A leucine juts from a helix of our target, an OsmC family protein from an Acidimicrobiia bacterium, with charged side chains close by. Against it lies a 66-residue minibinder with three helices. Nobody has measured binding here: every structure and outcome comes from computational prediction.

Target sequence: MRVNLDKLRTNVEVTTSLLARDETAGHVRPKVVTHLVEDVHARSDFVQYDKEFSFACDESEGRAGKGEHPSPLRYFLSGLAFCQQVWYAKGAALAGCEIEDLRIEVRTYMDMRGEHLIDDIPQHPQWIAIEAWVESPSHSAKVLDMVDEANARCPVYGLVEKAVPIHERIHHNGVVARDTIPEGLEP

Starting binder: GERERRARLIQAVIDLVNEALEVYRNEGPNNVKAVLDLEPADDEEEARKFLKLLMEAAAEVIAKYQ

Folding the sequences together gives this model.
């Protein structure tokens, strides 16, 4: 009901067949433009699906912003979480996994000294942890098949995986079904 | 059952093709590829090529469900 598996499965399978028949049909070049508003406040206005969308970024007051919009890292983490949300739903359709509820949390670690060029500390997030809570009457094996289908296809996951380690913890109906988060990674 | 599930899957594919045809006729040929979230067609010839490929893909998938 919340996820129409038949609709999603047919969409994925038809798209796959179509793209296999024309090697250039799937070439896409998404673009986002941002404009300075003031200090570290910036905005983007764009059209997608013939609809207008917008977002803006800022920083906390302690970092010379006004705290009126999310900081850039929150948009990046949200982009990964949303991409996972979308591909979990499509992966569920491909795996035949019923989904009653799906919550995804993306966590990272970075040392702010890196942004300030202190020592050789990386300025970027050093790992990603993705935690998911799946409510499903399907067997845990199907839930994990769903996750594997999603990770094989999700473009943001694929990009991030090339840059830093990605660790996962998958809950199925309150029970851990997969956990690759190293012990001691987090406090 | 399984017969009803296969019918629903086939209908979903047919609905997708019909959506593309409606876009082509009523919203503009350049937008037809948006039914699969692909880049717009540069001209009507490309839009018609897309429709042909979509129909071929749909037929293949429908045969798989049967």
């Amino acid at each position: 009901m919340r996820v129409n598996l038949d609709k999603l499965r047919t969409n994925v399978e038809v798209t796959t067949s179509l793209l296999a028949r024309d090697e250039t049909a799937g070439h896409v070049r998404p673009k986002v433009v941002t404009h300075l508003v003031e200090d570290v406040h910036a905005r983007s206005d764009f059209v997608q699906y013939d609809k207008e969308f917008s977002f803006a970024c800022d920083e906390s007051e302690g970092r010379a912003g006004k705290g009126e919009h999310p900081s850039p890292l929150r948009y990046f983490l949200s982009g990964l979480a949303f991409c996972q949300q979308v591909w979990y739903a499509k992966g569920a359709a491909l795996a035949g996994c019923e989904i009653e509820d799906l919550r995804i949390e993306v966590r990272t670690y970075m040392d702010m000294r890196g942004e300030h060029l202190i020592d050789d500390i990386p300025q970027h997030p050093q790992w990603i942890a993705i935690e998911a809570w799946v409510e499903s009457p399907s067997h845990s094996a199907k839930v994990l098949d769903m996750v594997d289908e999603a990770n094989a296809r999700c473009p943001v996951y694929g990009l991030v995986e090339k840059a830093v380690p990605i660790h996962e913890r998958i809950h199925h109906n309150g029970v851990v079904a997969r956990d690759t988060i190293p012990e001691g990674l987090e406090p | 059952g399984e017969r009803e599930r296969r019918a629903r899957l086939i209908q979903a594919v047919i609905d997708l093709v019909n959506e593309a045809l409606e876009v082509y006729r009523n919203e503009g040929p350049n937008n037809v590829k948006a039914v699969l979230d692909l880049e717009p067609a540069d001209d009507e010839e490309e839009a018609r090529k897309f429709l042909k490929l979509l129909m071929e893909a749909a037929a293949e998938v429908i045969a798989k469900y049967q």

That leucine is the target's L18, covered by F50, L53, L54 and A57 of the binder's third helix. The binder's first helix lies along target D6, T10 and V14, while the loop before its third helix reaches target V28 and R29. Each step mutates the best design so far, which we call the reference.

Q: Does A34H favour predicted binding or disfavour it?

A: It favours it. The alanine, in the binder's second helix, has no steady contact with the target, whereas histidine packs against target Y49 and D50. The longer, polar ring plausibly reaches a surface that a methyl group cannot. This variant becomes the reference.

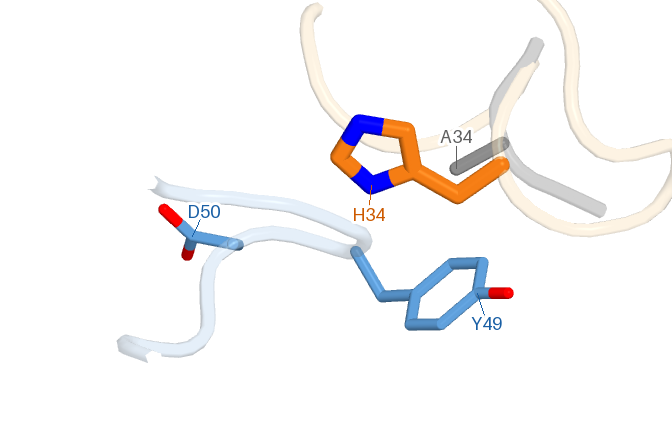
A34H beside target Y49 and D50, with the old side chain gray, the new one orange and target residues blue. Each close-up shows one of several predicted models, with close polar atoms joined by dashes; the text counts only contacts that most of the models share.

Q: Is the variant with A12V, L16V, E39K and E56K expected to bind worse than the reference?

A: Yes, far worse, and it cannot be placed on the target with confidence. In the reference, binder A12 and L16 pack against target T10 and V14, E39 hydrogen-bonds to the backbone of target R29, and E56 forms a salt bridge with target R21. Lysines near those arginines could repel them, and valines favour helices less, but we cannot separate the four effects.

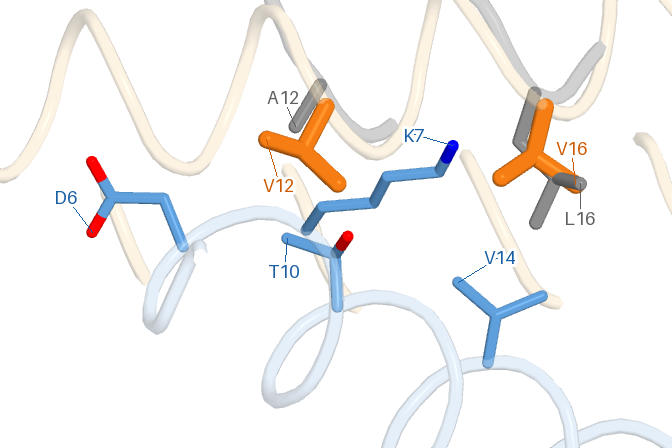
A12V and L16V, laid onto the earlier design's pose, with target D6, K7, T10 and V14.

Q: Suppose R8Y were present. Would the predicted binder be a poorer one?

A: Yes, a poorer one. In the first helix, R8 forms a salt bridge with target D6, while tyrosine merely packs there. Binder R5 picks up a bridge to D6, and H34 loses target Y49. The acid seems to prefer a positive partner at position 8, so arginine stays.

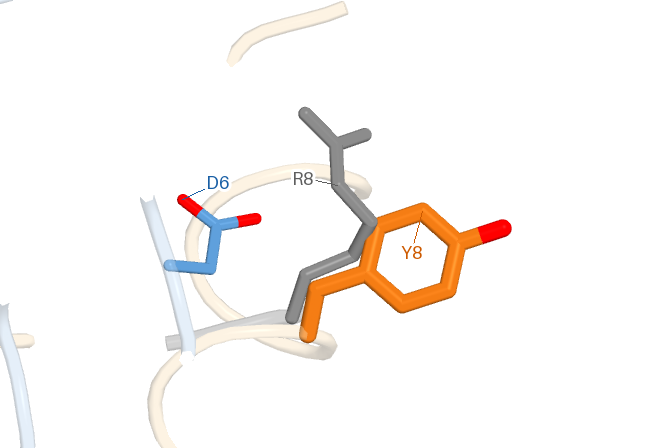
R8Y beside target D6.

Q: Is predicted binding lost with R25E, N30K, H34S and R48E?

A: Yes, it declines. Serine gives up the histidine's packing against target Y49 and D50. The other positions, one in each helix, have no steady target contact before or after, yet all change charge. Either the lost packing or the altered charges could be responsible.

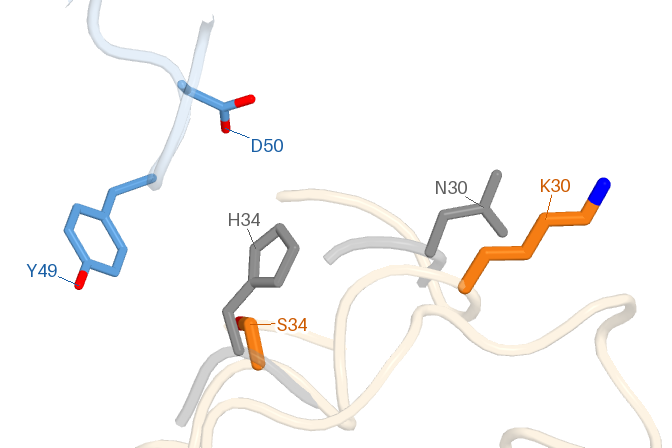
H34S and N30K, with target Y49 and D50.

Q: Could you say whether, after N26D, V32A, H34L and P40E, the modelled binder attaches better?

A: No, about as before, so we keep the reference. Leucine also loses the contacts with target Y49 and D50, and the other three positions stay clear of the target. Unless those mutations compensate, the histidine's packing is dispensable, which cautions us against blaming serine alone in the previous step.

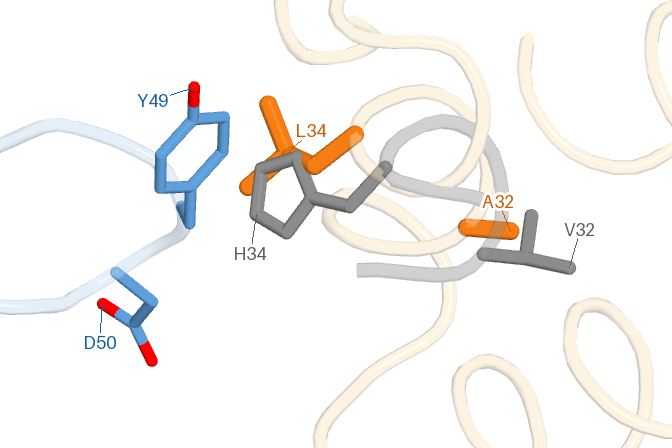
H34L and V32A, with target Y49 and D50.

Q: What is the predicted effect of L38Q and E56Q on binding?

A: Negative. In the third helix, Q56 still packs against target R21 but has no charge for a salt bridge. In the loop, position 38 only grazes the target with either side chain, yet its neighbour E39 loses its hold on target V28 and R29. Binder A57 gains contact with target V14, but two polar links are gone, and either loss may matter.

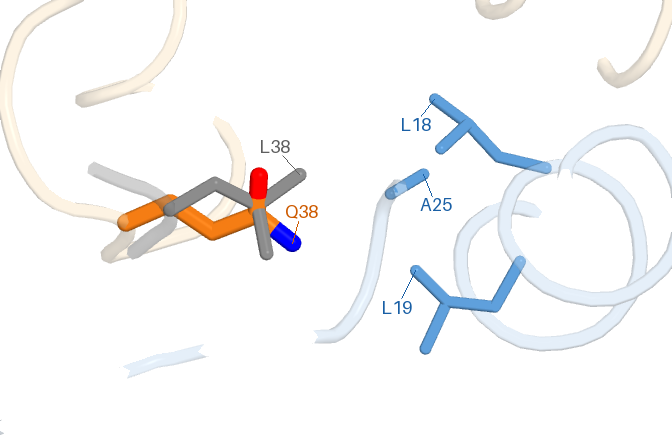
L38Q with target L18, L19 and A25.

Q: Does A12G help or hinder predicted binding?

A: Neither, it seems. Alanine packs against target T10, glycine hardly reaches it, and binder Y65 loses its contact with T10 too. This small patch of packing apparently contributes little. The reference keeps alanine.

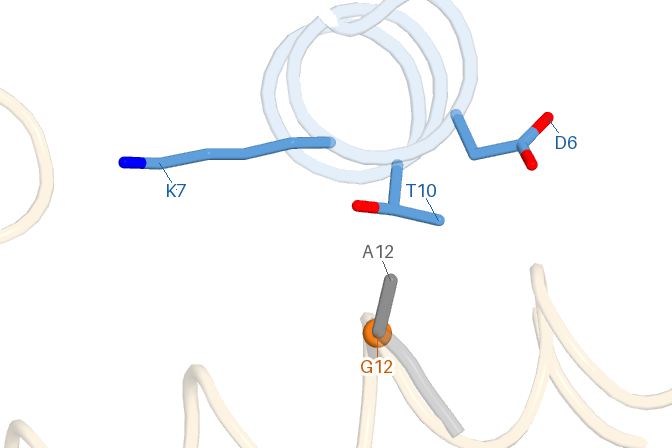
A12G with target D6, K7 and T10.

Q: Is the E46D variant predicted to bind worse than the reference?

A: No, it is better, and we carry it forward. Neither acid makes a steady target contact from this position in the third helix, so contacts do not explain the gain. The shorter side chain may influence the binder's own shape.

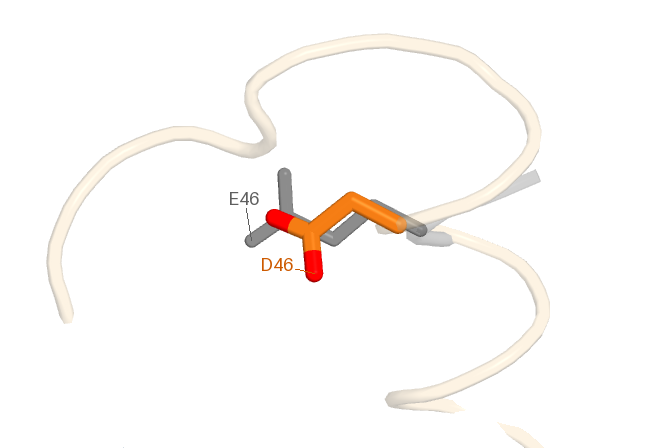
E46D, with no target residue close enough to be drawn.

Q: Suppose we introduce L38I. Would we expect a poorer binder?

A: Yes, a poorer one. The loop's leucine brushes target L18, L19, A25, G26 and V28. Isoleucine retains only the light contacts with L19, A25 and V28, although binder L36 now packs against target T15. Both are hydrophobic, so shape may matter here: isoleucine branches closer to the backbone.

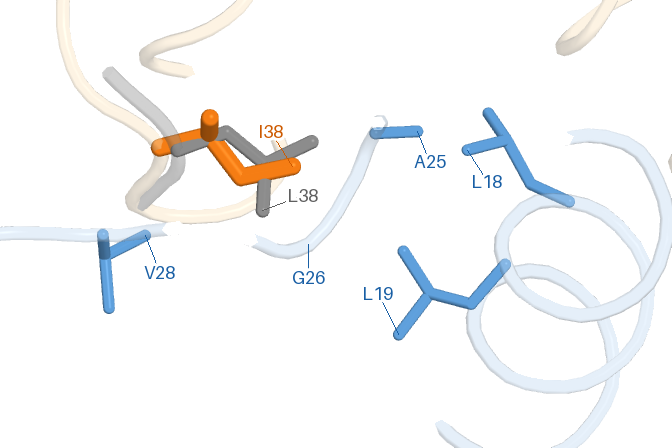
L38I with target L18, L19, A25, G26 and V28.

Q: Does predicted binding fall with L16F, E39D, K49R and F50Q?

A: Yes, steeply, and no reliable bound arrangement emerges. In the reference, binder L16 meets target V14, E39 holds target V28 and R29, K49 pairs with target D22, and F50 covers target L18. Three mutations preserve hydrophobicity or charge, whereas F50Q puts a polar amide against a leucine. That makes it a suspect, though nothing isolates it.

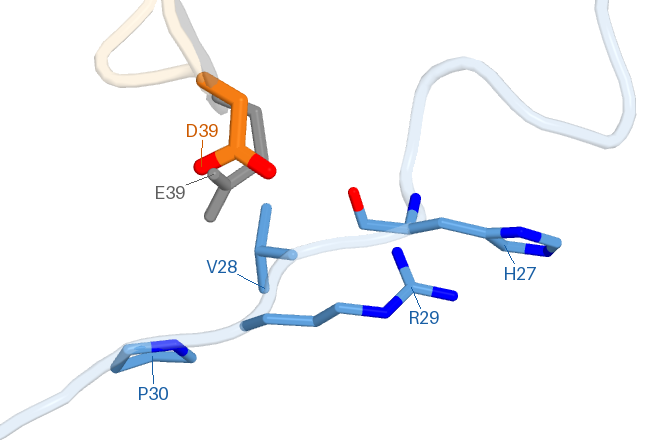
E39D with target H27, V28, R29 and P30.

Q: After R5E and E27G, would you say the binder is predicted to attach better?

A: Yes, it attaches better, and both mutations enter the reference. Binder R5 sits near target R9, positive against positive, while glutamate touches that arginine lightly. Relief of repulsion is a reasonable inference. Position 27, also in the first helix, has no steady target contact either way, but may share the credit.

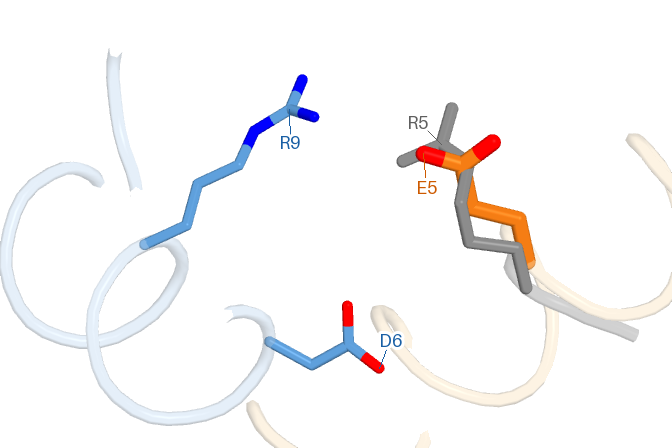
R5E with target D6 and R9.

Q: What do D37L and V61K do to computed binding?

A: Weaken it. Lysine keeps the valine's packing against target E13 and V14 and adds a salt bridge to E13. In the loop, however, position 37 trades packing against target Y49 for glancing contacts with T15, L19 and A25. Binder L36 and L38 gain contacts, while L9, H34 and L54 lose target T10, D50 and L18, respectively. The new bridge apparently cannot pay for this rearrangement.

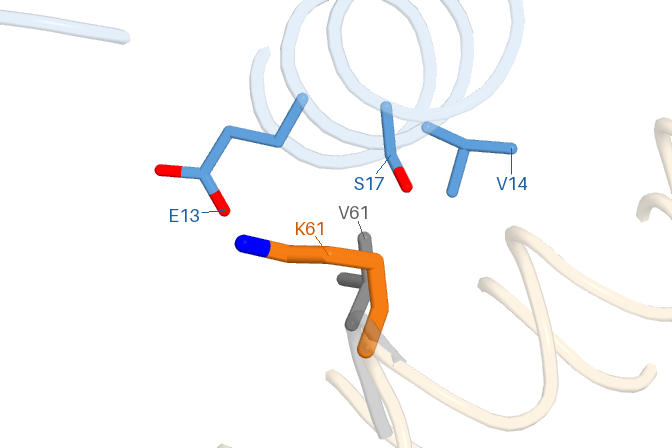
V61K with target E13, V14 and S17.

Q: Do L9Q, A12M, E60L and V61I together favour predicted binding or disfavour it?

A: They strongly disfavour it. Binder M12 extends to target D6 and K7, and I61 to target S17. But Q9 only skims the D6 and T10 surface that leucine packed against, and L60 cannot reproduce glutamate's hydrogen bond to target S17 or its salt bridge to R21. Binder Y65 also stops packing against target T10 and E13. Extra bulk seems a poor exchange for well-matched chemistry.

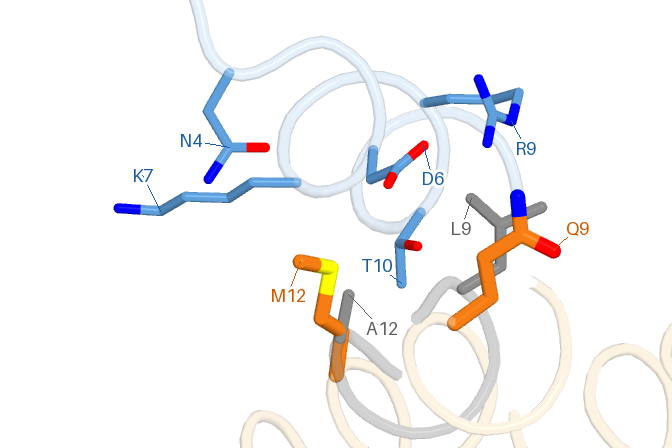
A12M and L9Q with target N4, D6, K7, R9 and T10.

Q: Is the variant with L38G, K49Y, L53F and E60Q a worse predicted binder than the reference?

A: Yes, much worse, with no trustworthy placement on the target. These mutations remove the loop's leucine, neutralise the partners of target D22 and R21, and enlarge a side chain resting on target L18 and D22. Lost salt bridges, crowding or a floppier loop could each contribute.

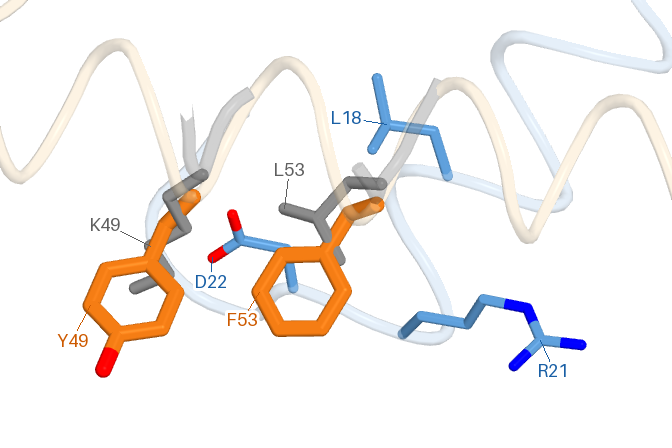
L53F and K49Y with target L18, R21 and D22.

Q: Suppose E5Y and L9R were present. Would the modelled binder be poorer?

A: Yes, poorer. Tyrosine just brushes target D6 and R9. The new arginine, replacing leucine's packing on target D6 and T10, hydrogen-bonds to T10 and the D6 backbone and forms a salt bridge with target E13. However, it also presses against the target's own R9, and binder H34, D37 and Y65 each lose a contact. Repulsion may outweigh the added bonds.

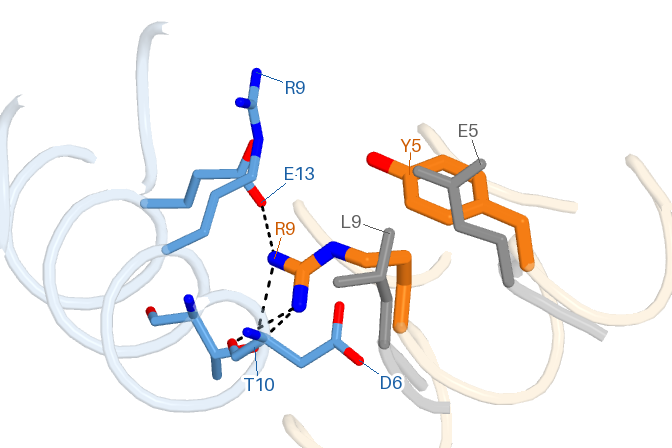
L9R and E5Y with target D6, R9, T10 and E13.

Q: Is binding expected to suffer with R8Y, E39G, L54M and Y65F?

A: Yes, it declines. Y8 again forfeits the salt bridge to target D6, G39 lets go of target V28 and R29, and M54 only grazes target L18. F65 still packs against target T10 and E13 but lacks the hydroxyl for a hydrogen bond to E13. Binder L36 and L38 gain some packing. Since R8Y was unfavourable alone, we cannot assume the other three all hurt.

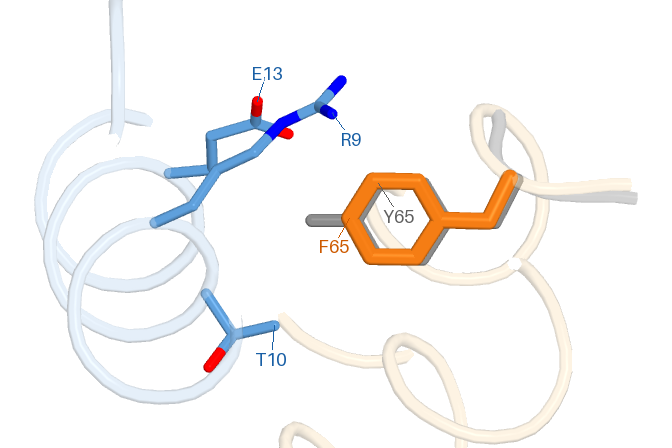
Y65F with target R9, T10 and E13.

Q: Could you tell us whether D46E makes the predicted attachment better?

A: No, the binder attaches less well. Position 46 still has no steady target contact, though binder D37 loses its packing against target Y49. This reversal agrees with the earlier preference for aspartate, which probably acts indirectly. D46 stays.

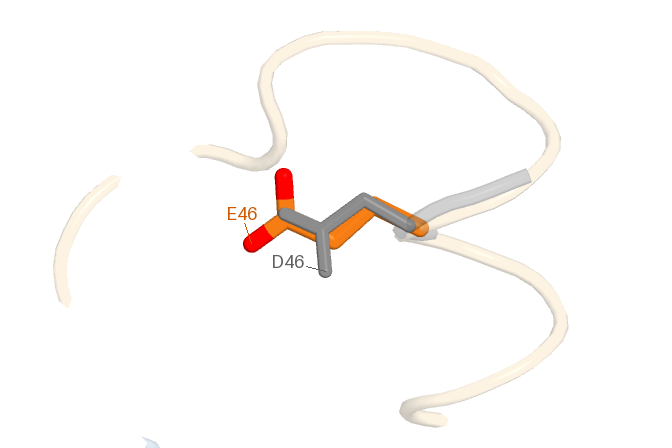
D46E, with no target residue near enough to be drawn.

Q: What, is the predicted effect of R8K, A12L, L16F and E39D on binding?

A: Positive, and all four are kept. K8 preserves the salt bridge to target D6, L12 packs against D6 as well as T10, and F16 stays on target V14. D39 retains the contacts with target V28 and the R29 backbone. Binder L38 now packs against V28 and E56 adds a backbone hydrogen bond with target R21, while H34 and D37 lose target D50 and Y49, and E5 nears the like-charged D6.

Larger hydrophobic side chains may fill the interface better, but no single mutation earns the credit. Since L16F and E39D are tolerated here, their earlier poor showing points towards F50Q or K49R.

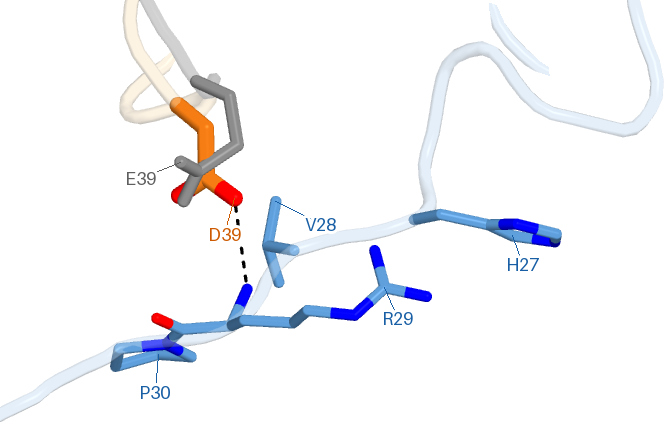
E39D beside target H27, V28, R29 and P30.

This is the best design overall, with a confidently modelled interface and far better predicted binding than the start. It carries R5E, R8K, A12L, L16F, E27G, A34H, E39D and E46D.

Final binder: GEREERAKLIQLVIDFVNEALEVYRNGGPNNVKHVLDLDPADDEEDARKFLKLLMEAAAEVIAKYQ

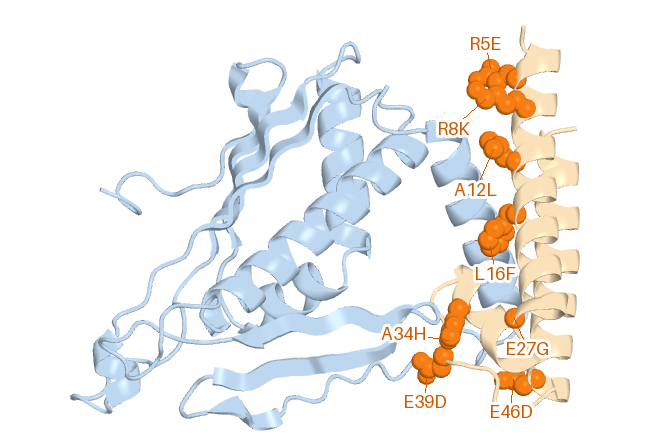
The whole final complex, with the target pale blue, the binder pale orange and side chains that differ from the start as orange spheres.

So what does this target want? The predictions favour a hydrophobic strip: binder L9, L12, V13 and F16 along target D6, T10 and V14, with F50, L53, L54 and A57 over target L18, and V61 against target E13 and V14. Around it they favour complementary polar groups: a positive residue at binder position 8 for target D6, K49 for target D22, E56 and E60 for target R21, and Y65 for target E13. In the loop, they favour leucine at 38 and an acid at 39, by target V28 and R29. Away from direct contact, aspartate is preferred at 46.

They argue against positive charge near target R9, polar replacements in the hydrophobic strip, and removing the charges that ring target L18. Much of this rests on grouped mutations, so the overall pattern is firmer than any single assignment.